# Tuning a nanobody against a LIM zinc-binding domain-containing protein

The target was a LIM zinc-binding domain-containing protein from Tylenchina, possibly just one domain of it.

Target sequence: MNFSSGPRRKICYLCKQPIDVMAPKVEIQRQTVHKECFRCCICDEHLLPGYCAMDDGLCQIDFLFNHFGPLWFCHKHMMLGSGEKLEMLKQKMRNAGVNIA

Starting nanobody, numbered sequentially rather than by an antibody scheme: EVQLVESGGGLVQPGGSLRLSCAASGRTDNIKISGWYRQAPGKGRELVAGIRVLTGSTGYADSVKGRFTISRDNAKNTLYLQMNSLRPEDTAVYYCAFGESNGPLSLPGSFDYWGQGTLVTVSS

Predicted starting complex, target first:
Amino acid sequence: MNFSSGPRRKICYLCKQPIDVMAPKVEIQRQTVHKECFRCCICDEHLLPGYCAMDDGLCQIDFLFNHFGPLWFCHKHMMLGSGEKLEMLKQKMRNAGVNIA
Amino acid sequence: EVQLVESGGGLVQPGGSLRLSCAASGRTDNIKISGWYRQAPGKGRELVAGIRVLTGSTGYADSVKGRFTISRDNAKNTLYLQMNSLRPEDTAVYYCAFGESNGPLSLPGSFDYWGQGTLVTVSS
Repeated sequence: MNFSSGPRRKICYLCKQPIDVMAPKVEIQRQTVHKECFRCCICDEHLLPGYCAMDDGLCQIDFLFNHFGPLWFCHKHMMLGSGEKLEMLKQKMRNAGVNIA
Repeated sequence: EVQLVESGGGLVQPGGSLRLSCAASGRTDNIKISGWYRQAPGKGRELVAGIRVLTGSTGYADSVKGRFTISRDNAKNTLYLQMNSLRPEDTAVYYCAFGESNGPLSLPGSFDYWGQGTLVTVSS
């Protein structure tokens, strides 16, 4: 197994920016992200590995993925049905003045 | 392409207040974060306050907590910074910034668009 010849700093999977060596980071699904970037799509609470879930079905909806990226949910919100999560996210987009296309 | 124009800067006495505005035009549909940075003479650019568009969550520099309030008018795509209890050390050029990635507010690279800056001078 060979070392990657890429940059010394890892790249955050969510925001695509370098992660400073000393910055807080989290490993999820074999990807590295800023701890600050790993947040619930609904309530913006920081997520903890093992106490969150991604909604694969909702990630297939282009306008959601385009605006939210990978759709992670905290312990509270992961328990909602996908339809309820969808409507809550649509309402957040409307409240923020974002056109749904 | 997003263009940002700041206004509201000026000269104010210590203890006074100012309200900065940042008008955004262009294609703002993909904006995920917005914020205010400042740069004092001889110093680096630092975060003052930021807000996440879809959630409304805010972040502030410790030096301004309790004195400054960031807000956003989503209908007008306008970002505000209410600055109260101003101090001489708040003297700086203030920049608004918008980002298309939902990255860390304190990382300047998170922001893709920057305004020209508005000068705030706090002096007796």

All structures and binding outcomes here are computational predictions, and none has been measured.

## Trial 1: L54->F and P104->K

Changing the binder's L54->F in CDR2 and P104->K in CDR3 made the design rank worse than the start. L54 had rested against the target's H67, F68 and M93, a largely nonpolar patch, while P104 had lain against the target's H34 and C37.

The variant could not be placed reliably, so its new contacts were unknown. Phenylalanine may have been too bulky for the first site, or a flexible, charged lysine a poor substitute for a compact ring at the second. Neither change was kept.

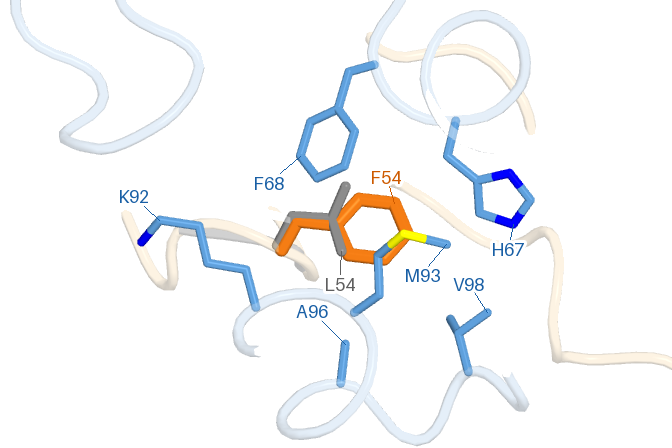
The binder's L54->F change beside target H67, F68, K92, M93, A96 and V98, with the old side chain gray, the new one orange and target residues blue. Here and below, any dashes link polar atoms that lie close in one sampled model; the text follows the consensus of the predictions, so the two can differ.

## Trial 2: S57->V

With S57->V in CDR2, the binder ranked worse than the starting design. Serine had sat against the target's D44 and formed a hydrogen bond with it. Valine has no hydroxyl and would bring a branched, greasy group up to that carboxylate. Either the lost bond or the added bulk could have mattered, but the modelled complex was too uncertain to tell. Serine stayed.

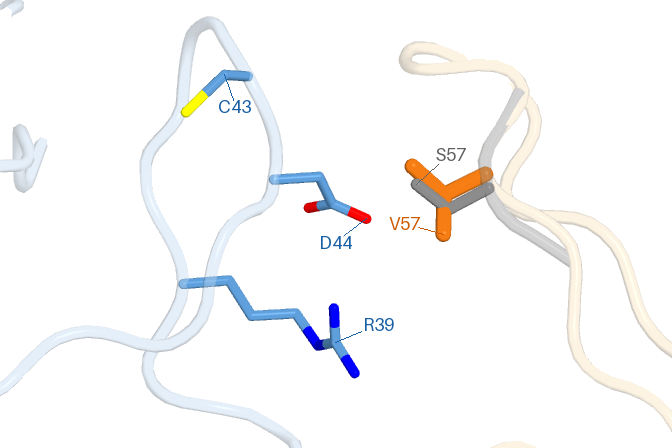
The binder's S57->V change near target R39, C43 and D44.

## Trial 3: D29->S and L105->P

The pair D29->S in CDR1 and L105->P in CDR3 ranked worse than the start. The binder's D29 had only grazed target H67, whereas the backbone of its L105 had made a hydrogen bond to target E36.

No dependable binding geometry emerged. Proline restricts the backbone and lacks an amide hydrogen, so it may have disturbed that part of CDR3, although the loss of D29 could also have contributed. Both changes were dropped.

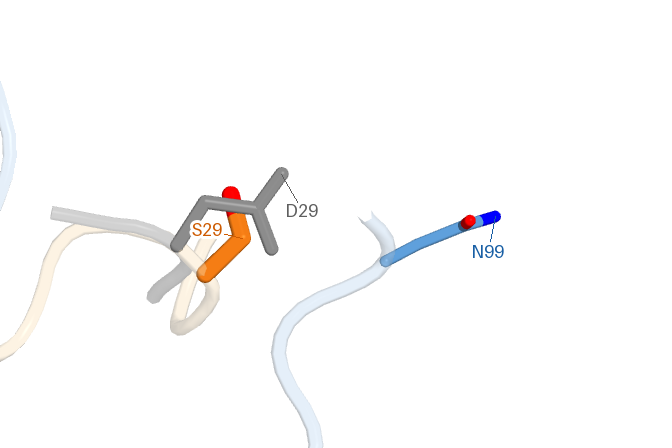
The binder's D29->S change with target N99.

## Trial 4: N30->F and L54->I

Combining N30->F in CDR1 with L54->I in CDR2 gave a design that ranked better than the start. The binder's N30 had hardly reached target H67, but F30 packed against it, plausibly because an aromatic ring offers histidine a broader surface. At binder position 54, isoleucine kept the contacts with target F68 and M93 and traded H67 for K92, whose long side chain also has a nonpolar stretch.

The changes arrived together, so neither could take the credit alone. Both were carried forward in the best design so far.

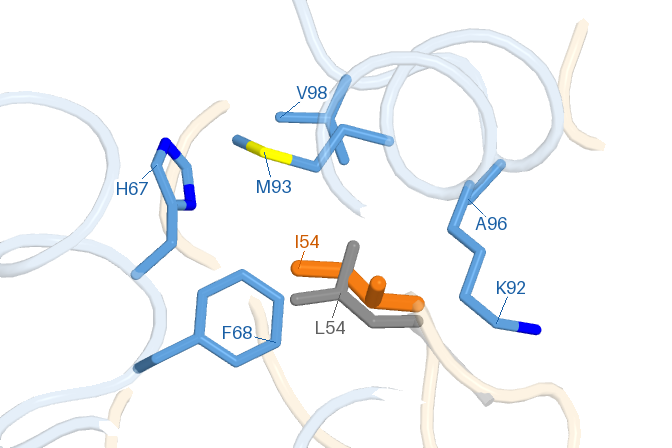
The binder's L54->I change among target H67, F68, K92, M93, A96 and V98.

## Trial 5: N102->D, P104->R and L105->D

Three CDR3 changes, N102->D, P104->R and L105->D, ranked far worse than the best design so far. The binder's N102 had brushed target C15 and C37, its P104 had fitted against target H34, E36 and C37, and its L105 backbone had bonded to E36.

The variant had no trustworthy placement. It put three charges into a short stretch of loop, and the aspartate at 105 might have been repelled by target E36. Losing proline could also have loosened the loop. All three changes were discarded.

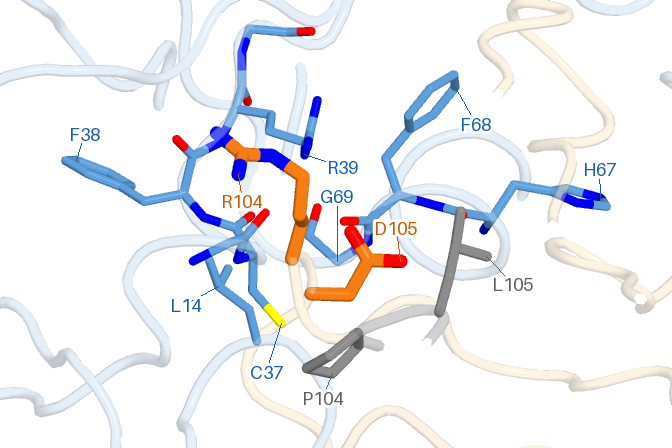
The binder's P104->R and L105->D changes, laid onto the earlier design's pose, near target residues including E36, C37, F38 and R39.

## Trial 6: N102->G

On its own, N102->G in CDR3 left the ranking about the same. Glycine skimmed the target's C15 and C37 just as asparagine had, which suggested that the amide side chain was contributing little to the interface. The best design so far kept N102.

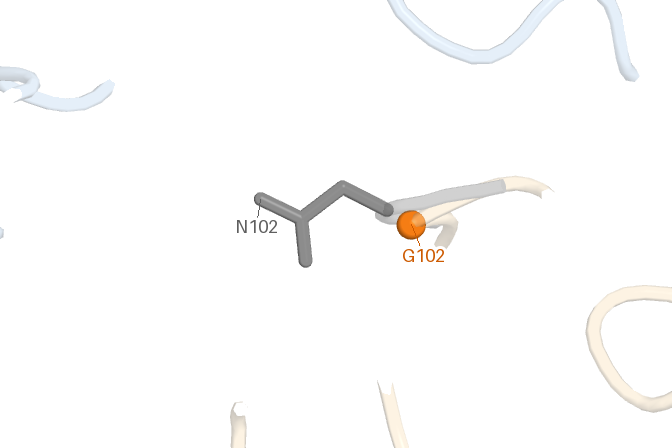
The binder's N102->G change, with no target residue close enough to be drawn.

## Trial 7: N102->G, G103->L and P104->H

When N102->G was joined by G103->L and P104->H in CDR3, the binder ranked better than the best design so far. Its H104 lay against target H34, E36 and C37, as proline had. Its G102 stayed in faint contact with target C15, and position 103 exchanged a light touch on target C15 and C37 for one on D44.

Elsewhere, binder R52 came to rest against target R39, and the backbone of binder G109 regained a hydrogen bond to target Q17 that the starting design had made. The bond from the binder's L105 backbone to target E36 was lost. These shifts suggested that the loop had resettled. Since N102->G alone had been neutral, the gain probably needed at least one of the other changes. All three were kept.

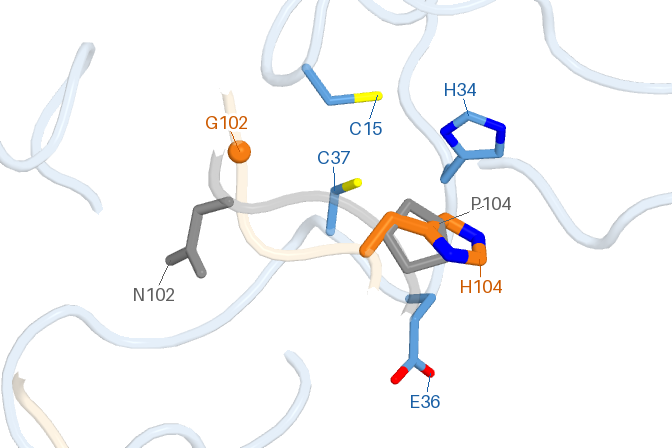
The binder's P104->H and N102->G changes with target C15, H34, E36 and C37.

## Trial 8: I54->E, S57->H and G109->N

A variant carrying I54->E and S57->H in CDR2 and G109->N in CDR3 ranked far worse than the best design so far. Beforehand, binder I54 had contacted target F68, K92 and M93, binder S57 had bonded to target D44, and the binder's G109 backbone had bonded to target Q17.

The new complex was too uncertain to read. Glutamate may have been costly to bury against phenylalanine and methionine, even with a lysine nearby, and the other two changes added bulk where small residues had sat. None was retained.

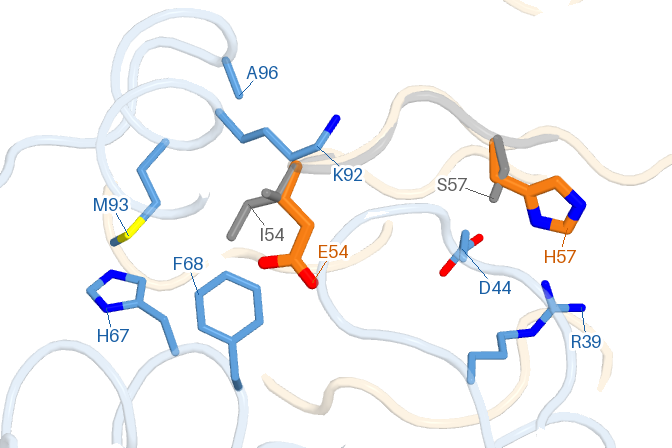
The binder's I54->E and S57->H changes, laid onto the earlier design's pose, near target residues including D44, F68, K92 and M93.

## Trial 9: S57->D

The single CDR2 change S57->D ranked far worse than the best design so far. It replaced a hydroxyl that had hydrogen-bonded to target D44 with a carboxylate carrying the same negative charge as D44. Repulsion was the likely explanation, though there was no reliable model of the complex to support it. The change was rejected.

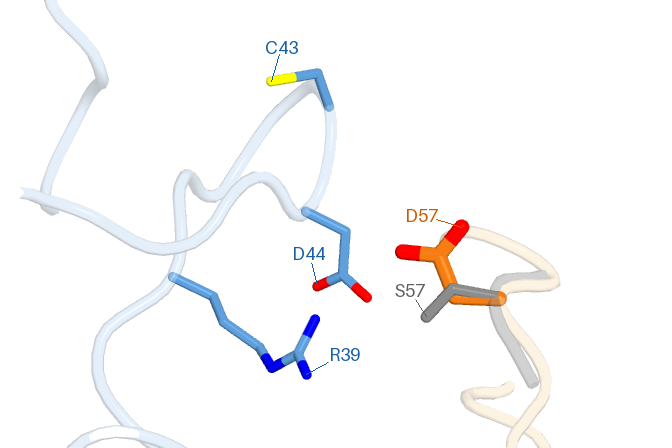
The binder's S57->D change, laid onto the earlier design's pose, beside target R39, C43 and D44.

## Trial 10: S57->G

With S57->G at the same CDR2 position, the binder ranked better, and this became the best design so far. Glycine gave up serine's hydrogen bond and only grazed target D44, but the binder's R52 now settled against that aspartate.

Removing the side chain may have made room for arginine, whose positive charge suits an acidic partner. That reading also fitted the poor showing of the larger valine and aspartate. A hydrogen bond can be worth giving up if a neighbour makes better use of the space.

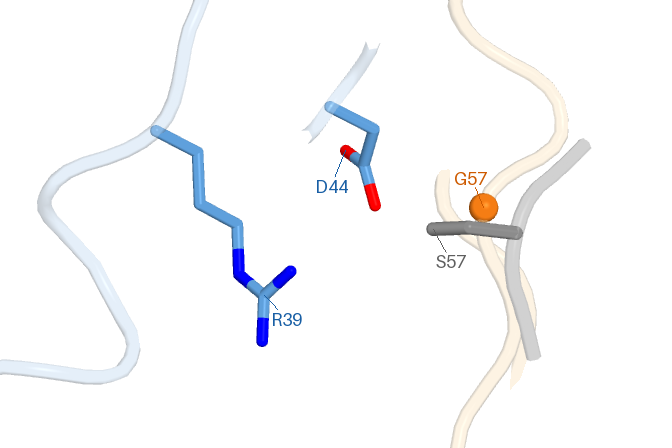
The binder's S57->G change next to target R39 and D44.

## Trial 11: G57->T

Changing G57->T in CDR2 made the design rank worse. Threonine restored the hydrogen bond and close contact with target D44, while binder R52 lost its packing there. This was the previous trade in reverse, and it strengthened the inference that a side chain at 57 competed with R52 for the same target residue. Glycine remained in the best design so far.

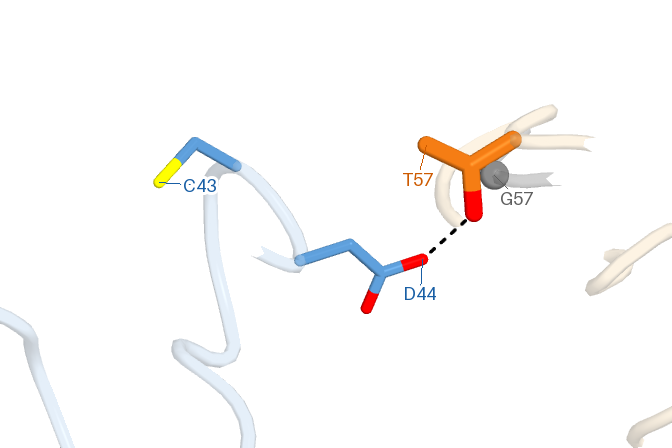
The binder's G57->T change next to target C43 and D44.

## Trial 12: D29->Q, K32->P and I54->S

Together, D29->Q and K32->P in CDR1 and I54->S in CDR2 ranked far worse than the best design so far. The binder's D29 had been at the fringe of the interface, and its K32 had leaned on target H67. Its I54 by then contacted target H67, F68, K92, M93 and V98.

The prediction gave no clear arrangement for the variant. A small, polar serine probably covered that patch poorly, and proline could have distorted CDR1, but their effects could not be separated. The set was dropped.

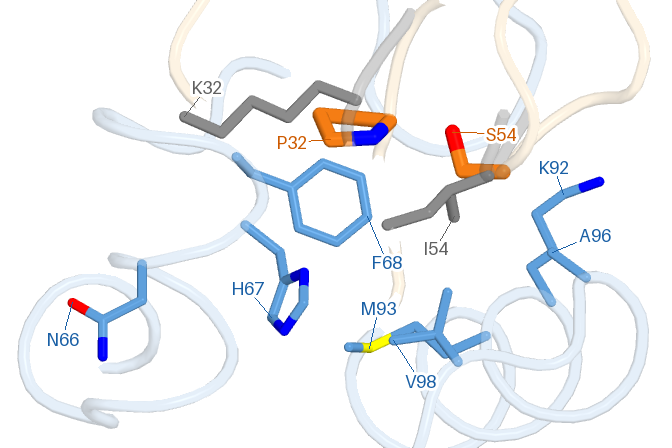
The binder's I54->S and K32->P changes, laid onto the earlier design's pose, near target residues including N66, H67, F68 and M93.

## Trial 13: T55->V

After T55->V in CDR2, the binder ranked about level with the best design so far. Threonine had hydrogen-bonded to target D44. Valine, similar in shape but without a hydroxyl, instead nestled against target I42, C43 and D44. The wider packing may have offset the lost bond. T55 was kept.

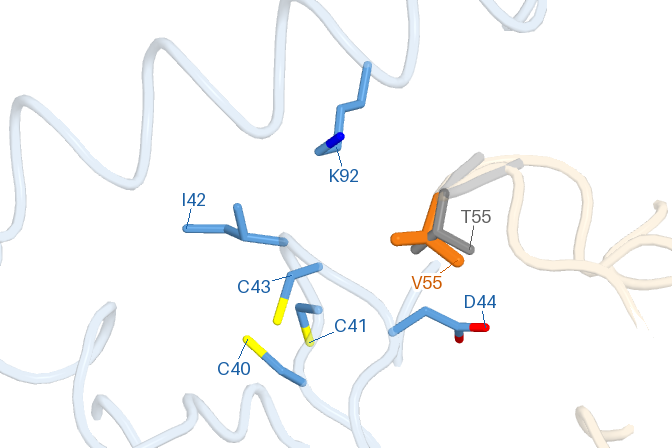
The binder's T55->V change with target C40, C41, I42, C43, D44 and K92.

## Trial 14: F30->Y

The CDR1 change F30->Y made no real difference to the ranking. Phenylalanine had rested on target H67, whereas tyrosine made no consistent contact with the target. The contacts did not explain the unchanged outcome, unless that ring contact was worth little. The best design so far retained F30.

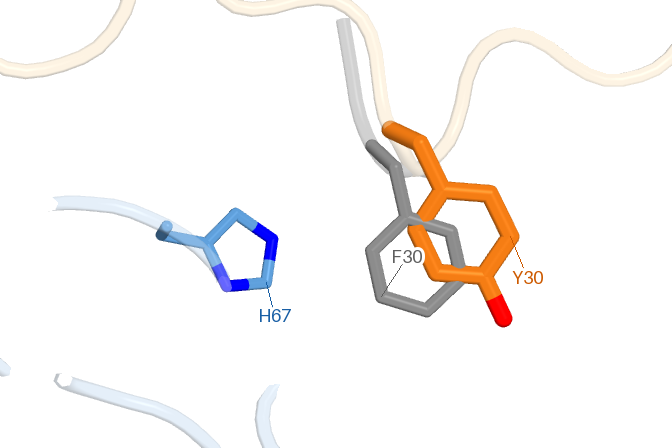
The binder's F30->Y change with target H67.

## Trial 15: R52->L, L107->Q and G109->H

With R52->L in CDR2 and L107->Q and G109->H in CDR3, the binder ranked far worse than the best design so far. Its R52 had formed a salt bridge with target D44 and lain against target R39 despite their like charges. Its L107 had packed against target Q17, which G109 touched only lightly in that model.

The variant could not be positioned with confidence. Leucine cannot form the salt bridge, which made it a natural suspect, but both residues facing target Q17 had changed too. None of the changes went forward.

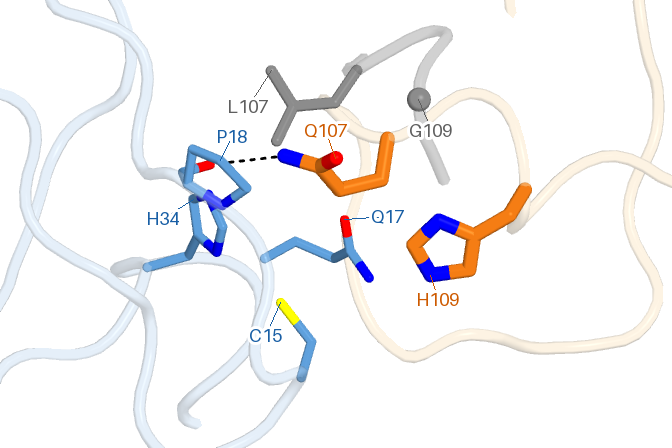
The binder's L107->Q and G109->H changes near target C15, Q17, P18 and H34.

## Trial 16: L107->N

Made alone, L107->N in CDR3 ranked worse than the best design so far. Leucine had lain against target Q17, and asparagine scarcely reached it. Glutamine has a polar tip, but its methylene groups offer a surface for nonpolar packing, which the smaller, polar asparagine probably covered less well. Leucine stayed.

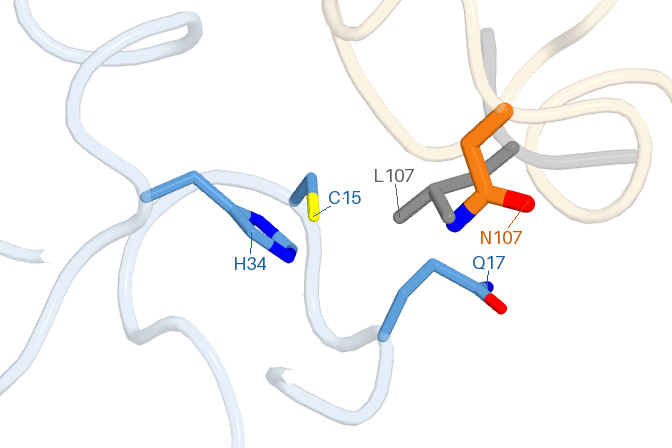
The binder's L107->N change near target C15, Q17 and H34.

## Trial 17: V53->I and I54->L

The adjacent CDR2 changes V53->I and I54->L ranked better and were both taken into the best design so far. The binder's I53 only brushed target A96, as valine had. Its L54 kept target H67, F68 and M93 but gave up K92 and V98. Farther away, binder F30 gained contact with target N66 and binder T55 with target C41, while binder K32 came off target H67.

Position 54 thus touched less of the target even as the ranking rose. A subtle reseating of CDR1 and CDR2 might have been responsible, and the paired changes did not establish that leucine itself was preferable to isoleucine.

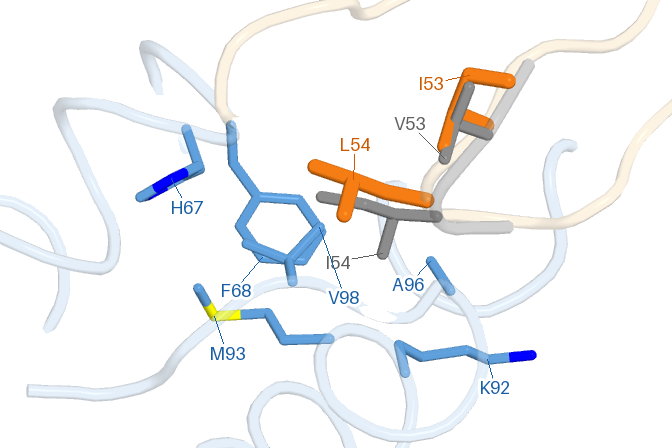
The binder's I54->L and V53->I changes among target H67, F68, K92, M93, A96 and V98.

## Trial 18: T58->A, G102->S and G109->R

The combination of T58->A in CDR2 with G102->S and G109->R in CDR3 ranked far worse than the best design so far. The binder's T58 had made no lasting target contact, its G102 had skimmed target L14 and C15, and its G109 backbone had hydrogen-bonded to target Q17.

No credible complex was predicted. Arginine might have obstructed that close backbone approach or been repelled by target K16, and replacing either glycine could have altered the loop's shape. All three changes were discarded.

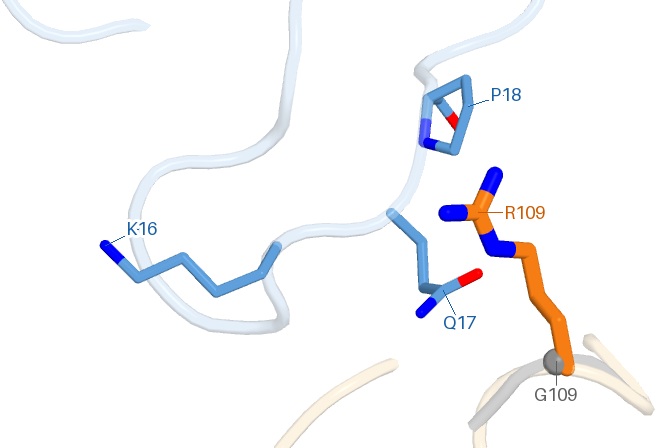
The binder's G109->R change, laid onto the earlier design's pose, beside target K16, Q17 and P18.

## The final design

The overall best came from trial 17 and ranked far better than the start, with a confidently predicted interface. It carried N30->F, V53->I, S57->G, N102->G, G103->L and P104->H, and position 54 had returned to its original leucine.

Final sequence: EVQLVESGGGLVQPGGSLRLSCAASGRTDFIKISGWYRQAPGKGRELVAGIRILTGGTGYADSVKGRFTISRDNAKNTLYLQMNSLRPEDTAVYYCAFGESGLHLSLPGSFDYWGQGTLVTVSS

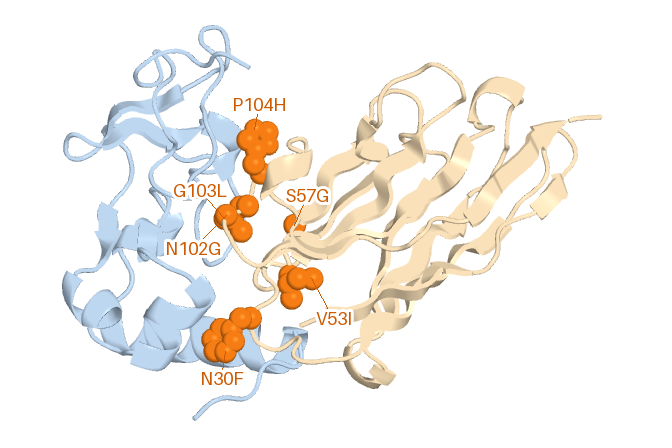
The whole final complex, with the target pale blue, the binder pale orange and the side chains that differ from the start as orange spheres.

## What this target wants from a binder

In CDR2, the predictions favored leucine or isoleucine at binder position 54, against target H67, F68 and M93. They also favored the binder's R52 forming a salt bridge with target D44, with glycine at 57 apparently leaving it room. Binder T55 contacted target C41 and D44, though valine had served about equally well.

In CDR3, the favored arrangement placed the binder's nonpolar L107 and the backbone of G109 against target Q17, and the ring of binder H104 against target H34, E36 and C37. In CDR1, binder F30 met target N66 and H67, though its individual value was uncertain. The binder's framework residue N74, never varied, bonded to the backbone of target N95 and rested on A96.

The clearest things to avoid, judging from single changes, were a side chain at binder position 57, especially an acidic one, and a small polar residue at 107. The predictions also disfavored variants with an aromatic, polar or acidic residue at 54, without R52, with a side chain at 109, with proline at 32 or 105, or with several charges across 102 to 105. Those changes appeared only in combinations, so the evidence against any one of them was weaker.